# Mutations in a minibinder against an FMN-binding protein

The target is a pyridoxamine 5'-phosphate oxidase-related FMN-binding protein from Euryarchaeota.

Target sequence: MVKLTDNILEAMGNLKTFYLATASKDGVPNVAPMGAVFVKDPETIWIQDNFMMKTLANVEENPKAALSVYGAGAKGCFQIKADVTVMKSGPELAEMKALIEKMKPGLPGKSLLVLKVTGVYQCMPGPEAGKKLL

Starting binder sequence: HLFFEGKNLTKEERHLMLFRSALQKLAQELAESGLDPGSPKYKKQKEIFDKARKEFLDELDEYKKRRR

Backbone model:
């Protein structure tokens, strides 16, 4: 199990928008902006599916993703790779929907993408670009 | 951070971590909204955030009491 370190968790907490990369079984890539990205625990990231189309189709047939952690407010640049589980019912989805309803009522919350972290890579330019950090 | 540092987290600790993550997101959305702080929309969002934050702090306090 790969456990996100405090510096990465801090970067994620300061970042509004993430970019999630997925691919079809044939390897056709997709990238989409994601705002509803939450840290469930240091090994697990939750992403609420309100309006996903191609991303959802991709992870259902090819359950892997990469999440970009870079932008204004983040200190550093990281790529988080993960295995994805899609939950369309059950207690995890119910927990996420209950929290979101408190804060932003009326979102569909069709499913929950559960990302189990498998690795983290350096994305800052320099001699360590692309290095596996975790 | 000493919140849940270096442990296998319980279900309750994972829930609290998720709740904190959601509050951080809501705080960022309010800060970057572009809404005038005196506007009704800003005040409504601020009220939602403050209520959720109070609920989180109450849950965190109850968690701490059970532990010490």
């Amino acid at each position: 199990m790969v456990k996100l370190t405090d510096n990465i968790l801090e970067a994620m907490g300061n970042l509004k928008t993430f970019y999630l990369a997925t691919a079809s079984k044939d390897g056709v890539p997709n990238v989409a902006p994601m705002g509803a990205v939450f840290v469930k625990d240091p090994e697990t990231i939750w992403i609420q599916d309100n309006f996903m189309m191609k991303t959802l189709a991709n992870v259902e047939e090819n359950p892997k993703a990469a999440l970009s952690v870079y932008g204004a407010g983040a200190k550093g640049c990281f790529q988080i790779k993960a295995d994805v589980t899609v939950m369309k019912s059950g207690p995890e989805l119910a927990e996420m929907k209950a929290l979101i309803e408190k804060m932003k009522p009326g979102l569909p919350g069709k499913s929950l993408l559960v990302l189990k972290v498998t690795g983290v890579y350096q994305c800052m330019p320099g001699p360590e670009a692309g290095k596996k950090l975790l | 951070h000493l919140f849940f540092e270096g442990k296998n987290l319980t279900k309750e600790e994972r829930h609290l971590m998720l709740f904190r993550s959601a509050l951080q997101k809501l705080a960022q959305e309010l800060a970057e909204s572009g809404l005038d702080p005196g506007s009704p929309k800003y005040k409504k969002q601020k009220e939602i955030f403050d209520k959720a934050r109070k609920e989180f702090l109450d849950e965190l306090d109850e968690y701490k009491k059970r532990r010490r």

All structures and effects described here are model predictions, unverified by experiment.

## Round 1: A22S/E55A

In the starting binder, A22 on helix 1 rests against target F38 and M103, and E55 on helix 2 forms a salt bridge with target K102. The model suggests that A22S/E55A greatly loosens binding. No reliable pose emerges. A hydroxyl in a nonpolar contact, the missing charge pair, or both may be responsible.

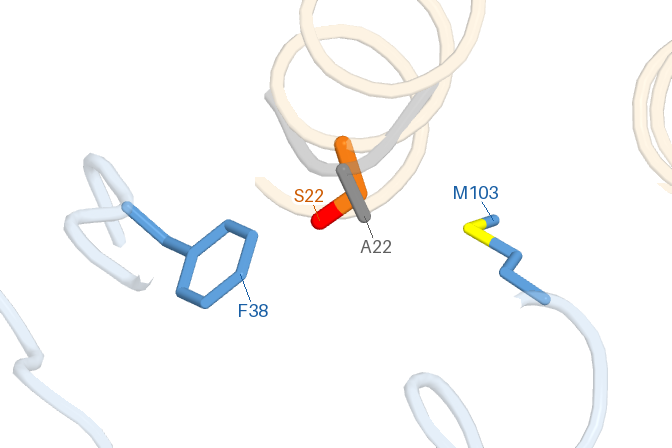
A22S overlaid on the starting pose near target F38 and M103, with the old side chain gray, the new one orange and target residues blue. Throughout, dashed lines are the polar contacts of just the one model drawn; some don't hold up in repeat predictions, and the text doesn't count them.

## Round 2: H15R

Binder H15, on helix 1, hydrogen-bonds to target E95. When introduced into the parent sequence (the best design so far), H15R is predicted to impair binding severely. The binder's placement becomes uncertain. Although arginine can pair with glutamate, its length may not suit this spacing.

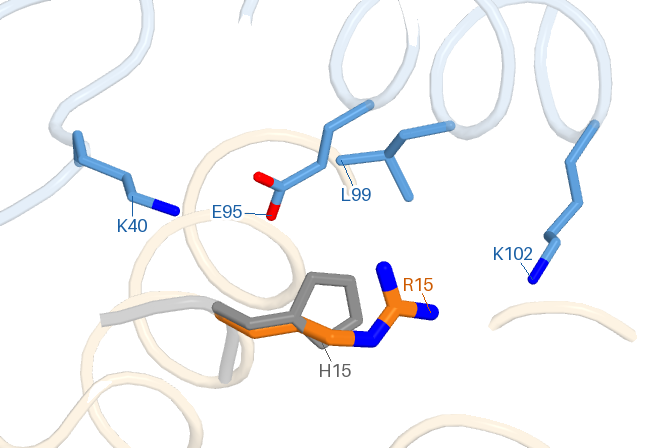
H15R with target K40, E95, L99 and K102.

## Round 3: R14F/Q24E

On helix 1, R14 touches target K40 and forms a salt bridge with target D41, while Q24 grazes target G13. Once R14F/Q24E is introduced, the binder is expected to become much weaker. It has no dependable pose. Phenylalanine cannot keep the salt bridge, a plausible cost, but Q24E may also contribute.

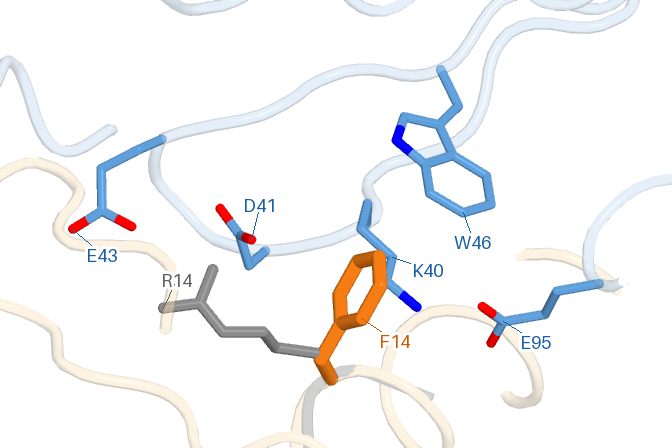
R14F overlaid on the parent pose near target K40 and D41.

## Round 4: L18Y/A22E

Binder L18, on helix 1, sits among target K40, W46, E95, M96 and L99, and binder A22 meets target F38 and M103. Against the parent sequence, L18Y/A22E loses heavily on predicted affinity. The model cannot settle on a complex. Both mutations bring polar groups to a largely hydrophobic surface, where shedding water is probably costly.

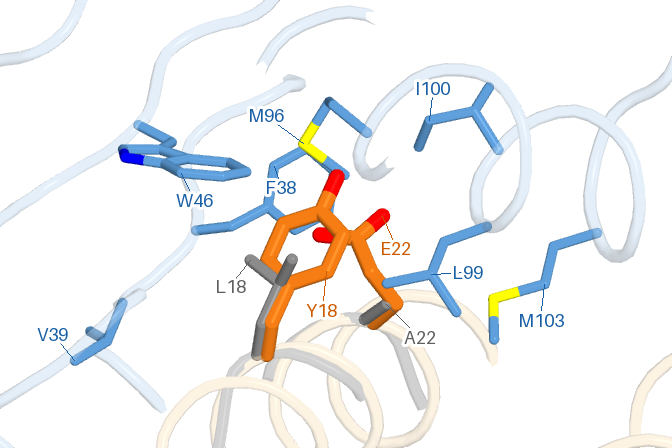
L18Y/A22E overlaid on the parent pose near target F38, W46, L99 and M103.

## Round 5: L23A/L26M

Helix 1 residues L23 and L26 both lean on target M103. Modeling suggests that L23A/L26M, versus the parent sequence, sharply loosens binding. The new contacts are unresolved. A shorter side chain and a more flexible one may together enclose the target methionine less well.

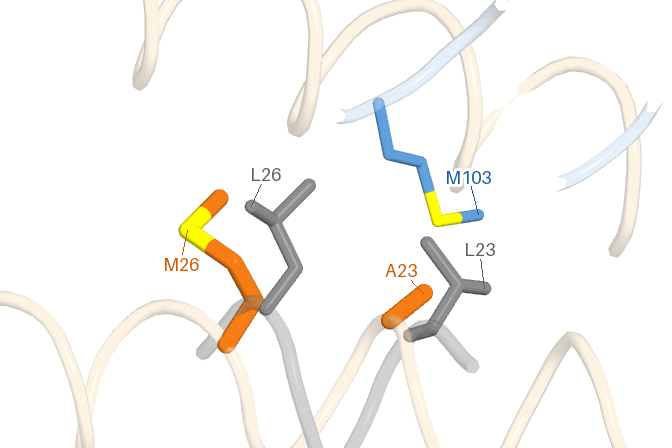
L23A/L26M overlaid on the parent pose near target M103.

## Round 6: L26R/A52E

Binder L26 and A52 reach target M103 from helices 1 and 2, respectively. In this binder, L26R/A52E is predicted to impair binding greatly. No clear binding mode remains, perhaps because two charged groups make poor neighbors for methionine.

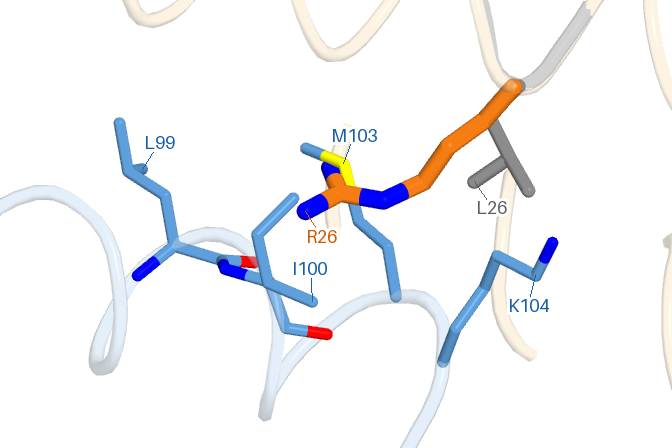
L26R overlaid on the parent pose near target M103 and K104.

## Round 7: R14W/S21W

Binder R14 pairs with target D41, while binder S21 lies against target F38 and hydrogen-bonds to the target V39 backbone. With R14W/S21W, the modeled binder becomes far weaker. It cannot be placed reliably. Tryptophan removes the charge at position 14 and is probably too large for position 21; either could explain the loss.

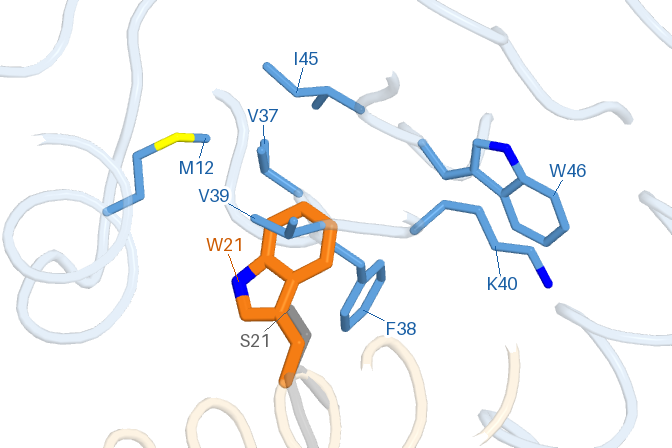
S21W overlaid on the parent pose near target V37, F38 and V39.

## Round 8: L2Y/A52N

Binder L2, in the N-terminal loop, has no lasting target contact, and binder A52 touches target M103. Against the parent sequence, still the starting design, L2Y/A52N wins on predicted affinity and is carried forward.

Binder Y2 now reaches target D6, and binder N52 stays against target M103. Elsewhere, binder Q24 settles against target G13, and binder K25 and E32 against target K16. Binder H15 loses its packing with target E95, and binder Q28 its hydrogen bond to the target N14 backbone. The wider footprint may explain the gain, though neither mutation can be credited alone.

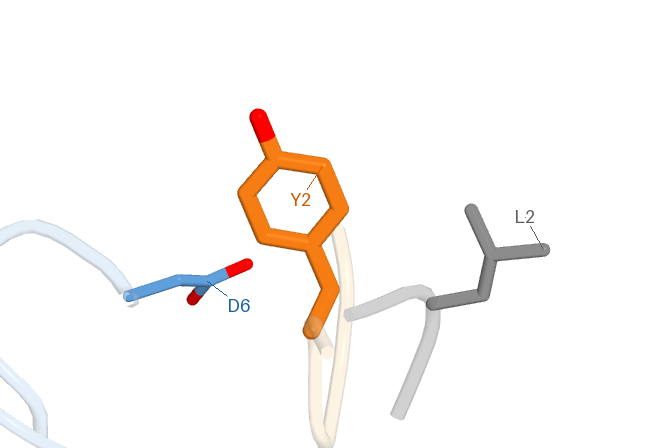
L2Y near target D6, with the earlier binder overlaid on the new pose.

## Round 9: L18F

Binder L18 occupies the site lined by target K40, W46, E95, M96 and L99. The modeled complex suggests that L18F tightens binding, and it joins the parent sequence. The ring keeps those neighbors and adds target F38 and I100, while binder A22 loses a contact with target L99. Phenylalanine probably fills the site more completely, without the hydroxyl that tyrosine brings in L18Y/A22E.

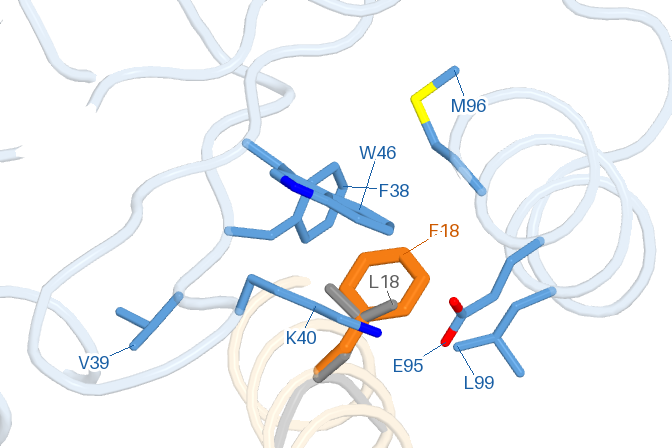
L18F with target F38, W46, M96 and L99.

## Round 10: F19Y/S21T/L26M

Along helix 1, F19 covers target L99 and M103, S21 bonds to the target V39 backbone, and L26 touches target M103. When introduced together, F19Y/S21T/L26M is predicted to impair binding severely. No trustworthy pose results. These conservative changes may disturb a close fit; L26M has now appeared in two weaker variants, but never alone.

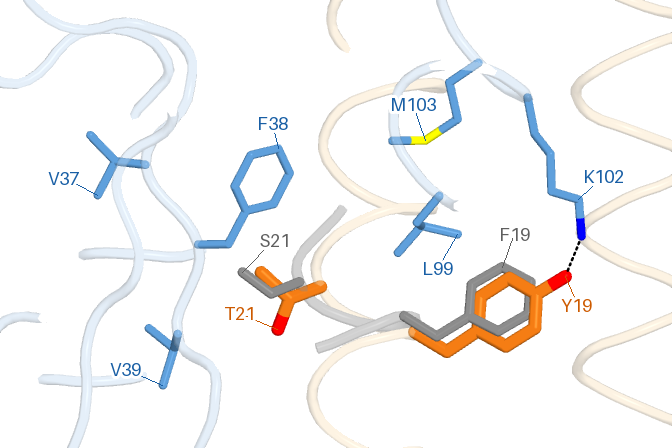
F19Y/S21T with target F38, V39, L99 and M103.

## Round 11: K25S

Binder K25, on helix 1, hydrogen-bonds to the backbone of target L15, K16 and G35 and lies along target F38. Once K25S is introduced, the binder is expected to be much weaker. It adopts a different pose, with the serine bonding to the backbone of target P33. Serine is probably too short to replace lysine as an anchor.

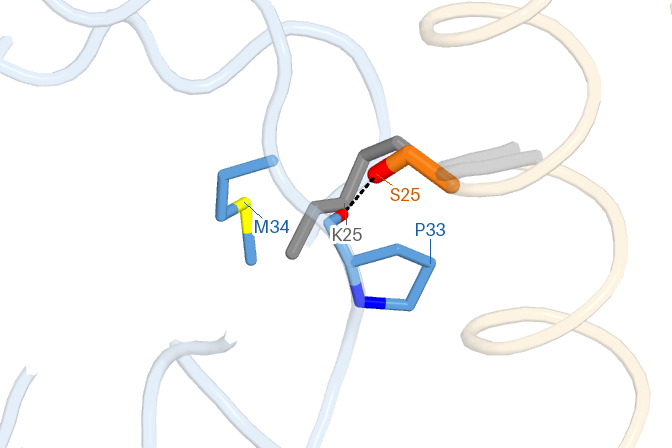
K25S near target P33 and M34, with the earlier binder overlaid on the new pose.

## Round 12: F19K

Binder F19 lies over target L99 and M103. Against the parent sequence, F19K loses by a wide margin on computed affinity. The lysine finds no stable partner. Binder L9, R14 and M17 gain contacts with target P42, E43 and V39, respectively, while binder R14, H15 and F18 lose interactions with target K40, E95 and I100. Removing the nonpolar ring likely lets the helix shift.

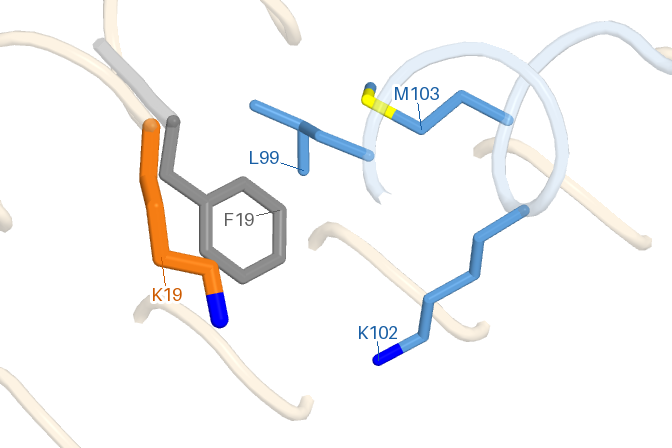
F19K with target L99, K102 and M103.

## Round 13: A22W/N52K

Binder A22 and N52 both touch target M103, and the alanine also meets target F38. The model suggests that A22W/N52K greatly loosens binding. The complex is poorly defined. Tryptophan may overcrowd the interface, and the added lysine may be repelled by target K102 or K104.

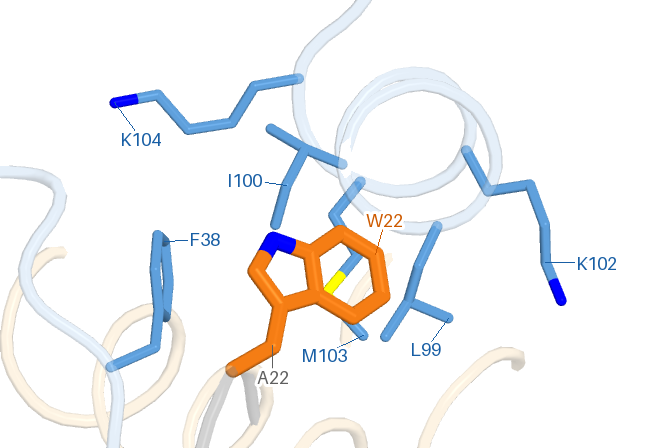
A22W overlaid on the parent pose near target F38, L99 and M103.

## Round 14: R14F/K25Q

Binder R14 pairs with target D41, and binder K25 bonds to the backbone of target L15, K16 and G35. In this binder, R14F/K25Q is predicted to impair binding strongly. No convincing pose is found. Each mutation removes a positive group from a polar contact, so both may contribute.

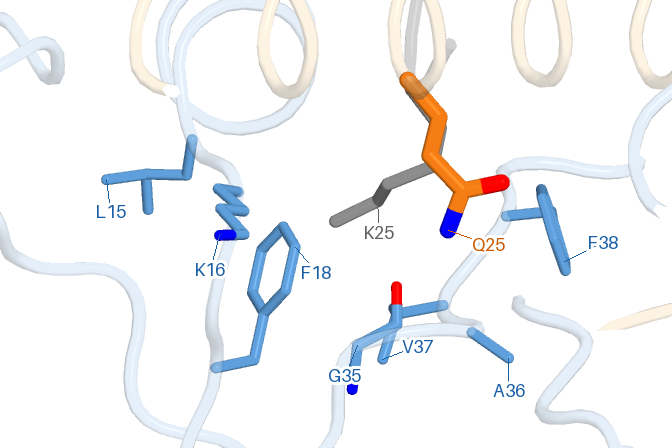
K25Q overlaid on the parent pose near target L15, K16, G35 and F38.

## Round 15: Q28E/E29K

On helix 1, Q28 touches target N14, L15 and K16, while E29 touches target K16 and forms a salt bridge with target K104. With Q28E/E29K, the modeled binder becomes far weaker. Its position is uncertain. Reversing the charge beside two target lysines is a likely cause, although Q28E is not tested separately.

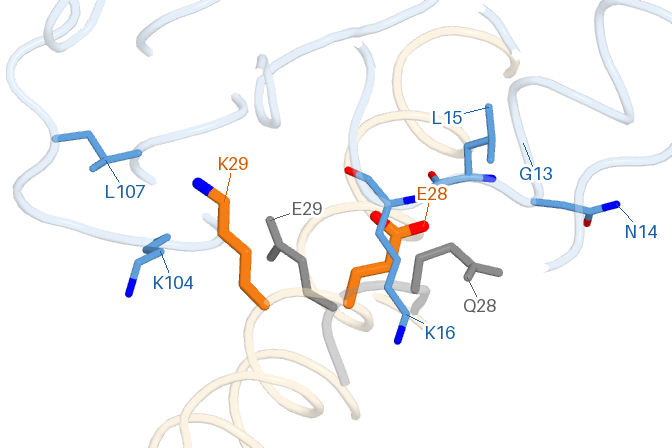
Q28E/E29K with target N14, L15, K16 and K104.

## Round 16: N52D

Binder N52 sits against target M103. Compared with the parent sequence, N52D loses heavily on predicted affinity. The model gives no firm placement. Because aspartate and asparagine are similar in size, the likely problem is a charge beside the nonpolar methionine.

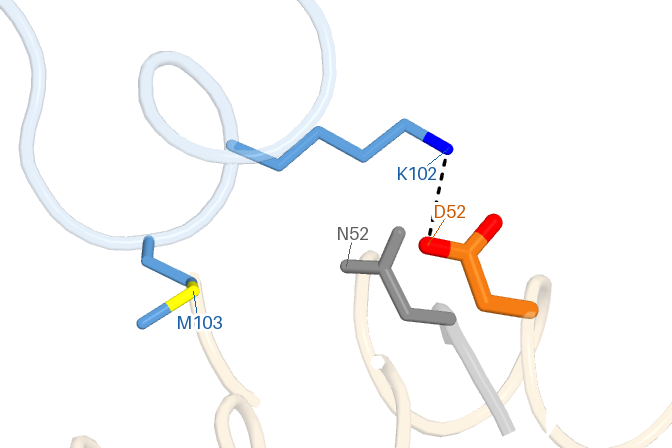
N52D with target K102 and M103.

## Round 17: E5K/R14K

Binder E5, in the N-terminal loop, has no persistent target partner, while binder R14 touches target K40 and pairs with target D41. The modeled complex suggests that E5K/R14K tightens binding, and both mutations are kept. Binder K14 preserves the arginine's contacts, including the salt bridge, and binder K5 still has no steady partner. The contacts do not explain the gain.

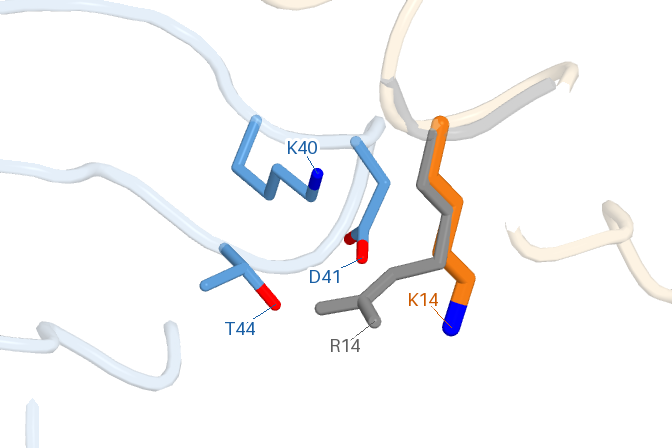
R14K with target K40, D41 and T44.

## Round 18: H1S/F3L/M17Y

In the binder's loop, H1 brushes target D6 and F3 makes no regular target contact; on helix 1, M17 meets target K40, D41 and P42. When introduced into the parent sequence, H1S/F3L/M17Y is predicted to improve binding, and all three are retained.

Binder S1 and L3 engage the target no more than their predecessors, and binder Y17 keeps only target D41 and P42. Binder Y2 gains a contact with target K3 and a hydrogen bond to the target L4 backbone, and binder L26 reaches target K104. Better seating of the loop may account for the gain, but no mutation is isolated.

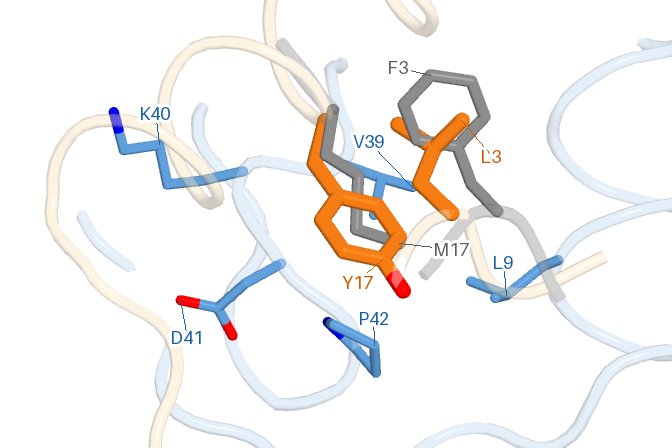
F3L/M17Y with target L9, K40, D41 and P42.

## The design with H1S/L2Y/F3L/E5K/R14K/M17Y/L18F/A52N

The best design combines the mutations of rounds 8, 9, 17 and 18. It is predicted to bind far better than the starting binder, with a confidently modeled interface.

Final binder sequence: SYLFKGKNLTKEEKHLYFFRSALQKLAQELAESGLDPGSPKYKKQKEIFDKNRKEFLDELDEYKKRRR

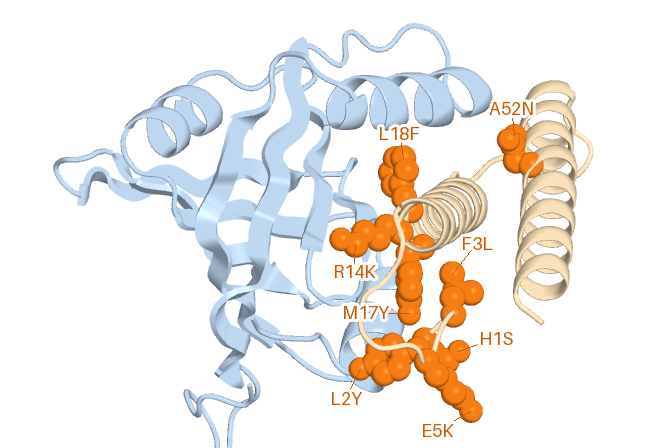
The final complex, with the target pale blue, the binder pale orange and side chains that differ from the start as orange spheres.

## What the predictions favor

The predictions favor a helix with a nonpolar center facing target F38, W46, M96, L99, I100 and M103. Phenylalanine outperforms leucine at binder position 18 and lysine at 19. The best design also keeps a small A22 and surrounds target M103 with binder L23, L26, I48 and an uncharged N52.

Polar anchors flank this center. Single mutations support binder H15 opposite target E95 and the long binder K25 reaching the target backbone. Combined mutations suggest, less firmly, keeping binder S21 for the target V39 backbone, a positive residue at binder position 14 for target D41, and binder E29 and E55 for target K104 and K102. At the edge, binder Y2 and Y17 lie against target P42, though each arrives with other mutations.

The changes to avoid, on these predictions, are new charges around target M103, bulky side chains at binder positions 21 and 22, shortening binder K25, and removing or reversing the salt-bridge charges.